The target is the siderophore-interacting protein from Microbacterium.

Target sequence: MSRPSGGSWLHRSARGAVSGSAGHGRAVGELAAAARAGDAAGVAQLLRPGVMLTVDGGGVVAAPDVAVEGVMPVASFLVDLLTQPRAAVRVESVNGVPGIVVCRDGRVVGVLSVRVRGRRILEAWLVANPDKLTRWTC

Starting nanobody sequence: QVQLQESGGGLVQAGGSLRLSCAGSGRTSSIFSMAWFRQAPGKEREFVSSILWRSGVTVYRDSVKGRFTIARDNAANAVYLQMNSLKPEDTAVYYCAAFELFGEETYWGQGTQVTVSS

Computed backbone of the complex, before any changes:
């Protein structure tokens, strides 16, 4: 996809179509806000058809062992995740791009990463495996 | 602090049906999801189905889709597995599990035997 030239606002708009870091950050911020509000329909609007969510619990903390597929099942999962009692939700840098860190009782209990295409999320990964969460802090 | 008790297992002919129940007690308010797993002799424990406690979203292992249905009753702190069109390869001990996504605890029942004869 070619990029049109222009001012900084126009340049960023064209780069949003290339899935740049600003478009990724906006999608993550909107996801966190909608999910925290309990707005499954709002979350669904941020998801592409055929979206998949994978949970990595390392066999210790997570069920299911399989991917959640589809716009509404994934949206419902994300609302449930981000509205858990005593959970604090923060947008942080995750492997160099915005992601969501979930904290409970002073501990990181999950890190959510997404892959954005065309301003919508096509894949999500929840890391809830305690062995993989040690590098994150609340 | 969550206790799970399965029931409903037994011996059934191929093509038959069974309904498993899992009653939860204790502090169930923190449960994120409940699930059924199974373990056949000499094999690893494998996922069968799960349900998110608040939303009711369900997930199924491919080999049971269309034959098994998981359901919840939040008022009774219970989860059920309706198993239809049973096959001999469904023979296993079935375990109920409850997961606290934000806790370090996974709770397991003691299991209930399902035997499907040819």
């Amino acid at each position: 996809m070619s990029r049109p030239s222009g001012g900084s606002w126009l340049h960023r708009s064209a780069r949003g179509a290339v899935s740049g870091s600003a478009g990724h950050g906006r999608a993550v911020g909107e996801l966190a806000a909608a999910a925290r509000a309990g707005d499954a329909a709002g979350v669904a609007q941020l998801l592409r058809p055929g979206v998949m969510l994978t949970v990595d619990g390392g066999g210790v903390v997570a069920a299911p062992d399989v991917a959640v597929e589809g716009v509404m099942p994934v949206a419902s999962f994300l609302v449930d995740l981000l509205t858990q009692p005593r959970a604090a939700v923060r947008v942080e840098s995750v492997n160099g791009v915005p992601g969501i860190v979930v904290c409970r009782d002073g501990r990181v209990v999950g890190v959510l990463s997404v892959r954005v295409r065309g301003r919508r999320i096509l894949e999500a990964w929840l890391v809830a495996n305690p062995d993989k969460l040690t590098r994150w802090t609340c | 602090q969550v206790q799970l008790q399965e029931s409903g297992g037994g011996l059934v002919q191929a093509g038959g049906s069974l309904r498993l129940s899992c009653a939860g007690s204790g502090r169930t308010s923190s449960i994120f999801s409940m699930a059924w797993f199974r373990q056949a002799p000499g094999k690893e424990r494998e996922f069968v189905s799960s349900i998110l406690w608040r939303s009711g979203v369900t997930v199924y292992r491919d080999s049971v889709k269309g034959r098994f249905t998981i359901a919840r009753d939040n008022a009774a702190n219970a989860v059920y597995l309706q198993m239809n069109s049973l096959k001999p390869e469904d023979t296993a001990v079935y375990y109920c599990a409850a997961f606290e996504l934000f806790g370090e605890e996974t709770y397991w029942g003691q299991g209930t035997q399902v035997t499907v004869s040819s």

Every structure and binding outcome here comes from prediction, and none has been measured.

Relative to the starting nanobody, the first reference, would G103->A with E104->G be expected to raise or lower binding?

Raise it, most likely, and this design becomes the reference. Binder E104 gives up a salt bridge with target R107, and neither new residue makes a steady contact. Elsewhere, binder L52 now packs against target D80, and the backbone of binder S55 hydrogen-bonds to it. The salt bridge seems dispensable, though neither mutation can be credited alone.

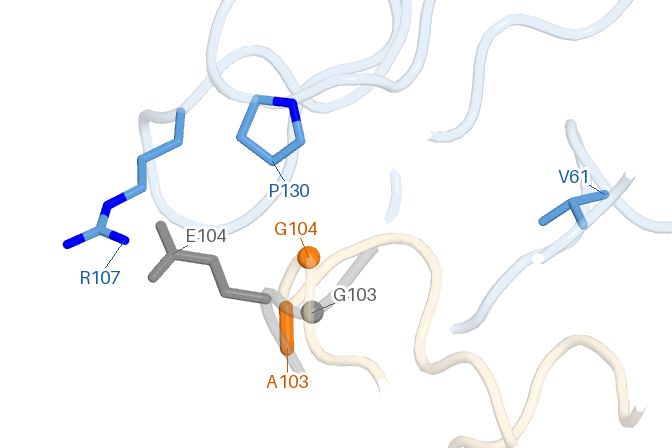
G103->A and E104->G, with old side chains in gray, new ones in orange, and target V61, R107 and P130 in blue. Dashes in these pictures mark polar contacts in a single prediction; the discussion ignores those that don't recur across predictions.

Does predicted binding survive F99->S and T106->D intact?

Yes, about intact, and the reference stays. In the binder's CDR3 loop, position 99 trades target V61 for A62, while D106 packs against V61 and hydrogen-bonds to its backbone, where threonine only grazed V60. Binder F102 loses target R104, so gains and losses may cancel.

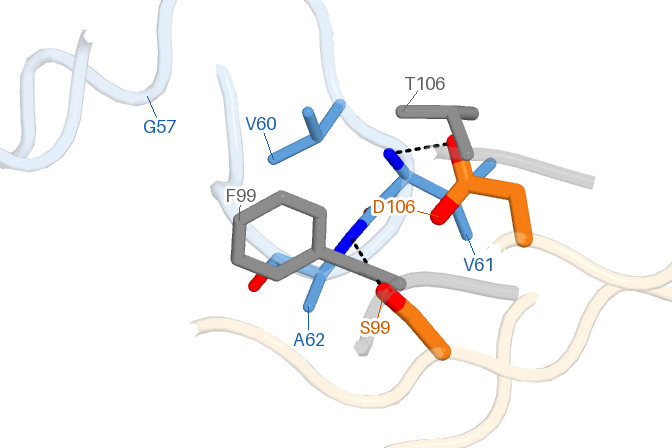
F99->S and T106->D, with target V60, V61 and A62.

What is the predicted binding outcome of S55->K with A98->L?

A large reduction, with no reliable placement of the nanobody. In the reference, CDR2 residue S55 hydrogen-bonds to target D80 through side chain and backbone, while binder A98 has no steady contact. Lysine may be too long for this spot despite its complementary charge, or leucine may disturb the base of CDR3.

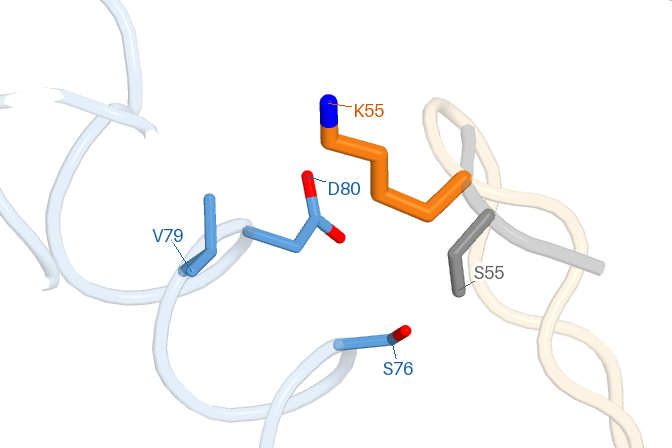
S55->K, with target S76, V79 and D80.

Compared with the reference, does the version with F32->Y and T106->S have improved predicted binding?

No, it declines sharply, and the modelled complex becomes uncertain. CDR1 residue F32 normally nestles among target F77, D80, L81 and Q84, whereas binder T106 only brushes V60. An added hydroxyl in that partly greasy site is the likelier culprit, but the trial does not separate the mutations.

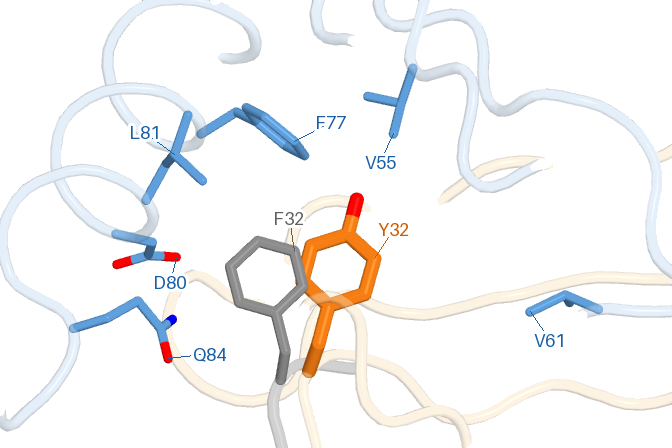
F32->Y, with target F77, D80, L81 and Q84.

In which direction does S55->N push predicted binding?

Steeply downward. Asparagine bonds to the backbone of target S76 and merely rests against D80, losing serine's hydrogen bonds to it. Binder F32 and L52 also come off D80, and a new salt bridge from binder R54 to D80 does not compensate. Serine's small size and hydroxyl appear to suit this target helix closely.

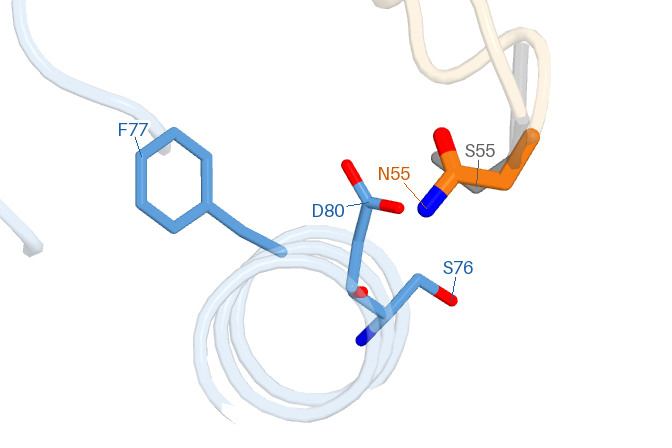
S55->N, with target S76, F77 and D80.

Does computed binding rise after E105->K?

No, it stays flat, and the mutation is not kept. Neither side chain at this CDR3 position holds a contact with the target, which probably explains why the charge can be reversed.

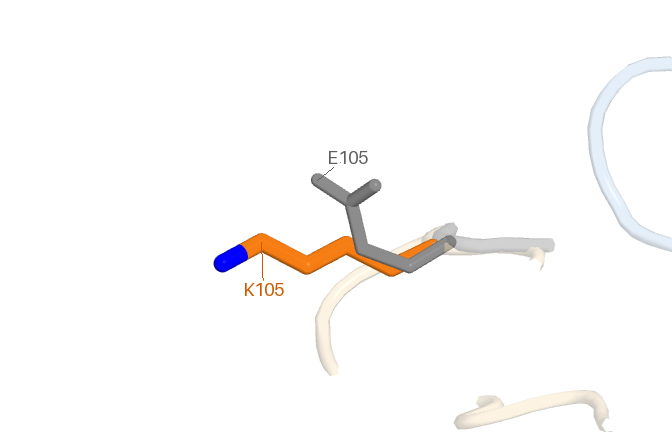
E105->K, with no target residue near enough to draw.

Would S50->N with R54->N be expected to raise or lower binding relative to the reference?

Lower it, most likely. CDR2 residue R54 hydrogen-bonds to the side chain and backbone of target T83; the shorter asparagine only skims D80, and the nanobody shifts. Binder position 50 has no steady contact either way, so lost reach at 54 is a plausible cause.

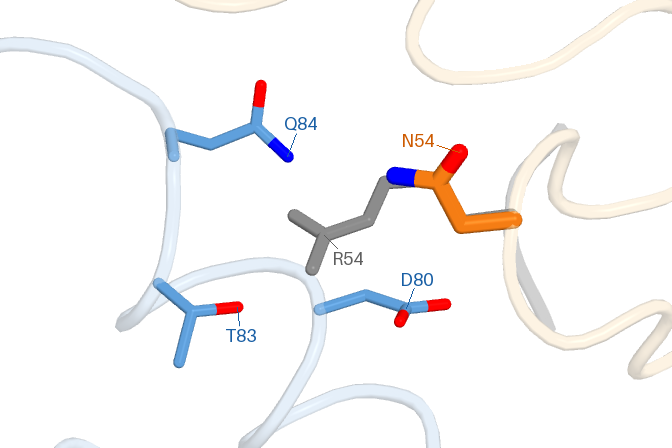
R54->N, with target D80, T83 and Q84.

Does modelled binding come through S33->Y intact?

Yes, and it improves, making this the new reference. Serine at this CDR1 position has no lasting contact, but tyrosine packs against target A62 and P64 and hydrogen-bonds to the A62 backbone. Its ring and hydroxyl seem well matched to a loop with small nonpolar side chains and accessible backbone. Binder V59 also gains target V68, while binder F102 loses target V102.

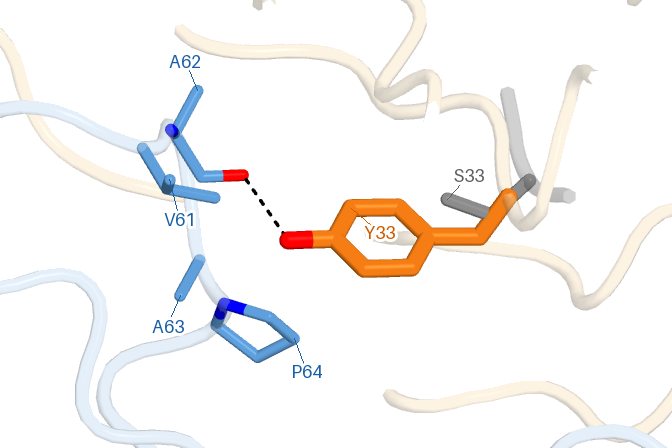
S33->Y, with target A62, A63 and P64.

What outcome is predicted for S30->Y with L52->K?

A large reduction in binding, with no trustworthy bound arrangement. Binder S30 sits at the fringe, near target Q84 and R104, while binder L52 lies against F77 and D80. Putting a charge against the F77 ring may be costly, though a bulky tyrosine at 30 could also interfere.

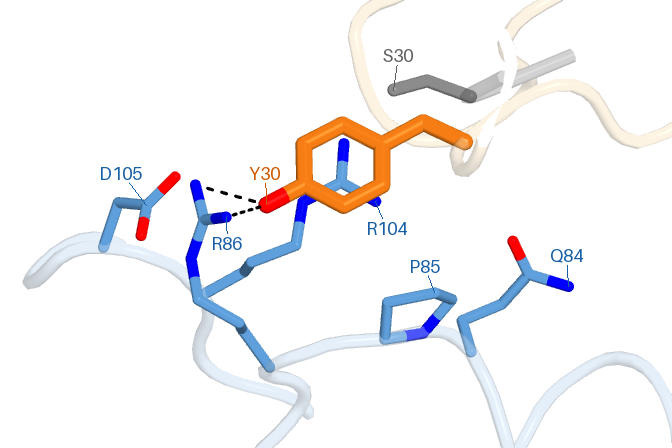
S30->Y, with target Q84, P85, R86 and R104.

Is the version with S30->G and Y33->D predicted to bind better than the reference?

No, far worse. Aspartate hardly reaches target P64 and loses tyrosine's packing and hydrogen bond at A62, while glycine drops serine's faint contacts. Binder V59 leaves target V66, although binder F102 gains target L81 and V102. Losing the ring probably matters, and glycine may also loosen CDR1.

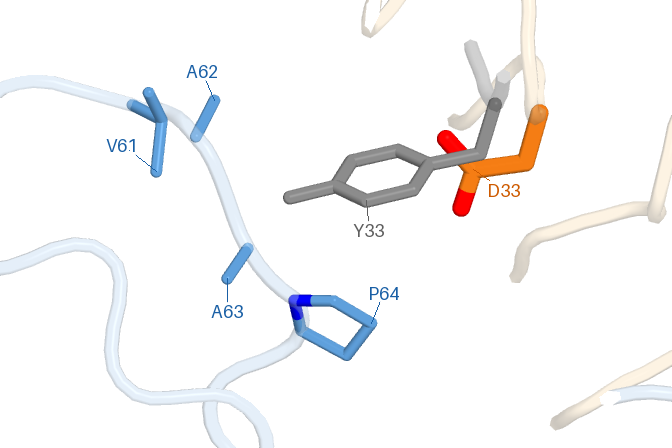
Y33->D, with target A62, A63 and P64.

Which way does L101->N move computed binding?

Downward. Asparagine still touches target V109, as leucine does, but other contacts rearrange: binder V59 loses target V66 and V68, binder F99 moves from V61 to A62, and binder F102 picks up target V55 and V61. A polar amide may suit this nonpolar surface less well, though the local contact alone does not explain the drop.

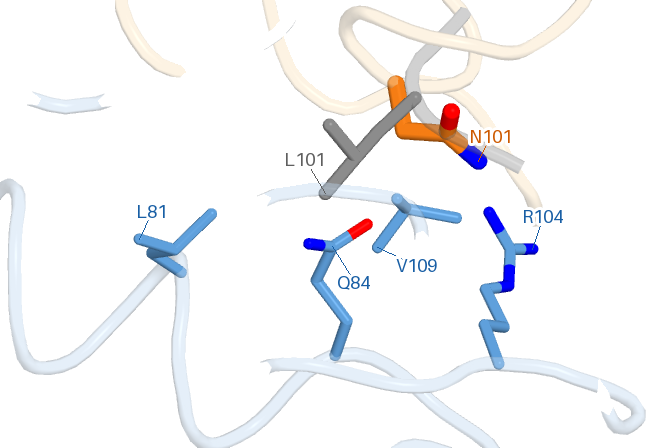
L101->N, with target L81, R104 and V109.

Does predicted binding rise after F99->I and G104->S?

Yes, it rises greatly, and this design becomes the reference. Binder I99 packs against target A62, where phenylalanine lay on V61 and A128, and S104 only grazes V61, A128 and P130. Binder L101 now reaches A128 and binder F102 gains target L81 and V102, while R54 loses its bond to the target T83 backbone. CDR3 may be seating its hydrophobic residues better, through either mutation or both.

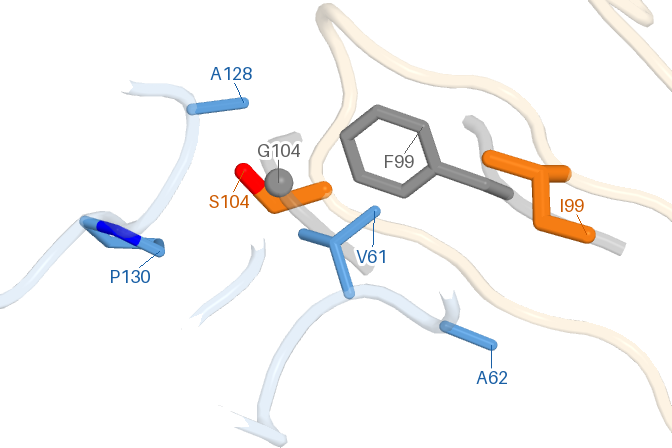
F99->I and G104->S, with target V61, A62, A128 and P130.

Against this reference, would S50->G with F102->W be expected to raise or lower binding?

Lower it, most likely. Tryptophan keeps most of phenylalanine's partners, loses target R104, and adds G110, L126 and a hydrogen bond to the L81 backbone. Glycine gives up a light touch on target P64, and binder R61 gains a salt bridge with target D65. These contacts do not explain the decline.

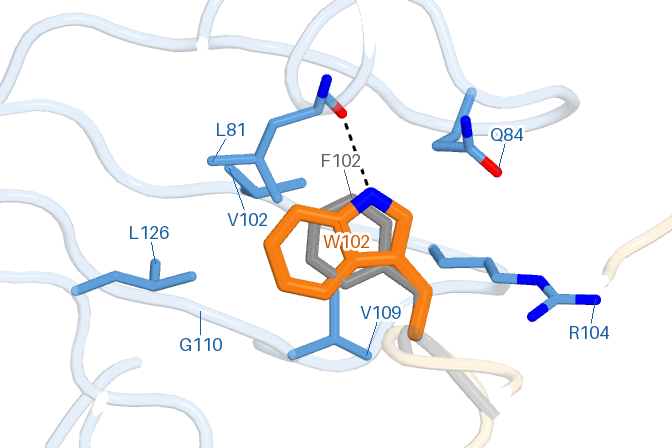
F102->W, with target L81, Q84, V102, V109, G110 and L126.

Does computed binding survive L101->K and F102->Y intact?

No, it weakens greatly. Binder position 101 leaves target A128 and hovers near R104, a like charge. Tyrosine keeps only target Q84, losing L81, V102, R104 and V109. Binder L52 also loses target D80, though binder R61 pairs with D65. The added polarity probably suits this largely hydrophobic patch poorly.

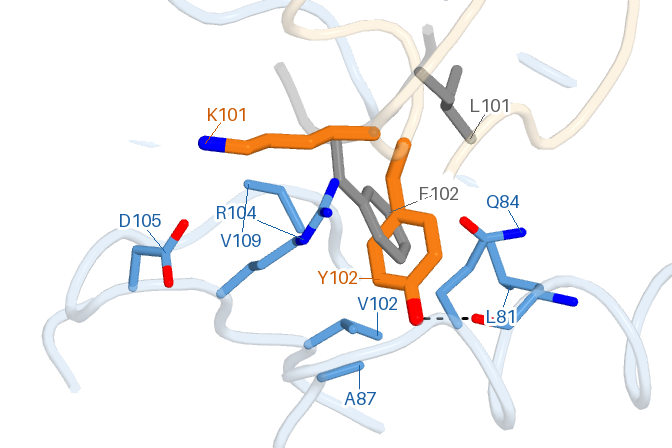
L101->K and F102->Y, with target L81, Q84, V102, R104 and V109.

What is the expected effect of E100->K on binding?

No meaningful shift, so the reference stands. Binder E100 only brushes target R104, and lysine makes no steady contact, suggesting that charge here contributes little.

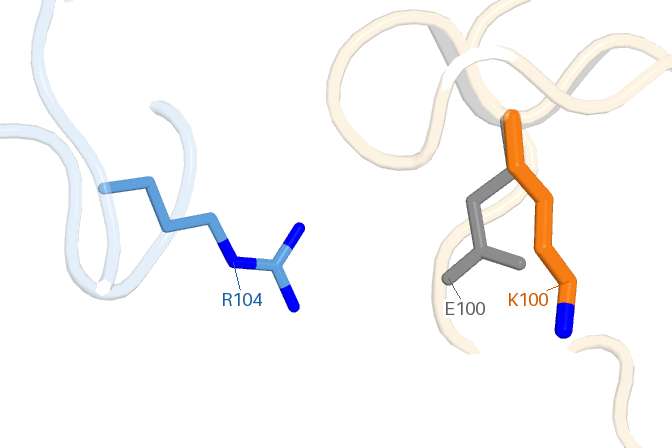
E100->K, with target R104.

Does the version with S50->Y and T106->K improve on the reference's predicted binding?

No, it falls far below. Binder Y50 packs against target P64, and K106 stays on A62 but lacks threonine's hydrogen bond to its backbone. Binder Y33 loses its bond there too, and framework residues F37 and F47 come off A62 and P64. New contacts, including a backbone bond from binder A103 to A62, do not compensate. The larger side chains may crowd this target loop.

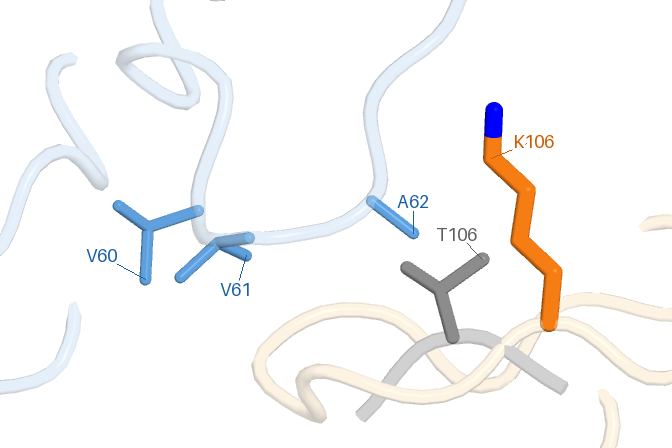
T106->K, with target V60, V61 and A62.

In which direction does Y33->E push modelled binding?

Downward. Glutamate scarcely meets target P64 and loses the hydrogen bond to the A62 backbone, while binder V59 slips off target V68. Together with the serine and aspartate versions, this suggests that the loop favors tyrosine's combination of ring and hydrogen-bond donor.

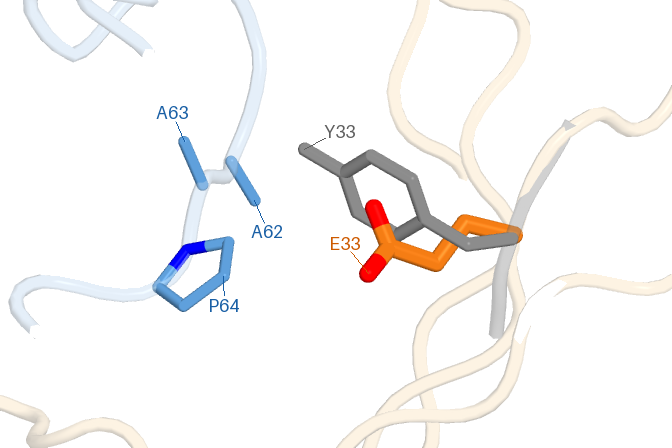
Y33->E, with target A62, A63 and P64.

Is binding predicted to rise after I31->L?

No, it stays level, and the reference is unchanged. Neither of these similar CDR1 side chains steadily touches the target.

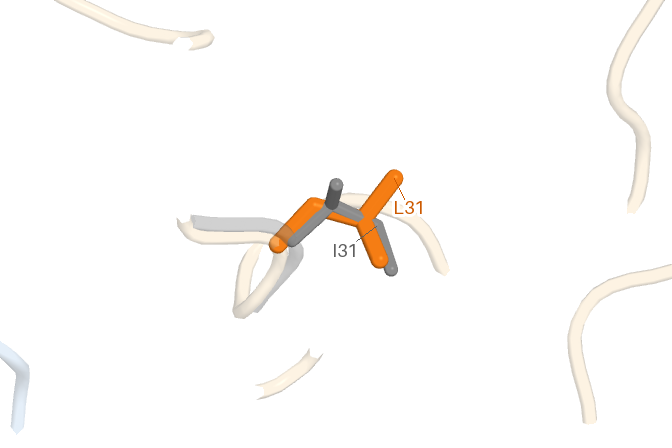
I31->L, with no target residue near enough to draw.

Which design is best overall?

It is the one carrying S33->Y, F99->I, G103->A and E104->S, the last reached by way of glycine. It is predicted to bind far better than the starting nanobody, and its interface is modelled with confidence.

Final sequence: QVQLQESGGGLVQAGGSLRLSCAGSGRTSSIFYMAWFRQAPGKEREFVSSILWRSGVTVYRDSVKGRFTIARDNAANAVYLQMNSLKPEDTAVYYCAAIELFASETYWGQGTQVTVSS

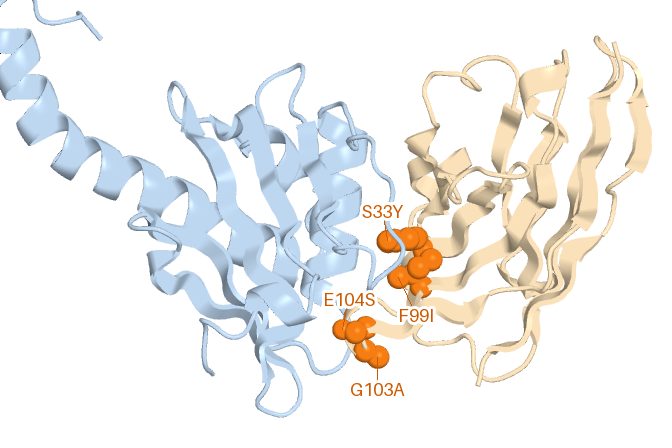
The whole final complex, with the target in pale blue, the binder in pale orange, and side chains that differ from the start as orange spheres.

What does this target want from a binder?

Along the target helix around D80, the predictions favor nonpolar packing beside well-placed hydrogen bonds. Binder F32 and L52 cover target F77 and D80, the small S55 bonds to D80, and the long R54 reaches T83. At the target loop from A62 to V68, they favor backbone hydrogen bonds to A62 from binder Y33 and T106, surrounded by hydrophobic F37, F47, V59, I99 and W108. They also favor a nonpolar CDR3 tip, with binder L101 on target A128 and binder F102 among target L81, V102 and V109.

Single mutations argue against asparagine at binder positions 55 and 101 and glutamate at 33. Paired mutations argue, less decisively, against tyrosine at 32 or 102, tryptophan at 102, a shorter residue at 54, bulk at 50, and lysine at 52, 55, 101 or 106. Positions 31, 100 and 105 tolerate the changes tried. Extra salt bridges are no guarantee of better predicted binding, particularly when they come at the cost of this packing and these hydrogen bonds.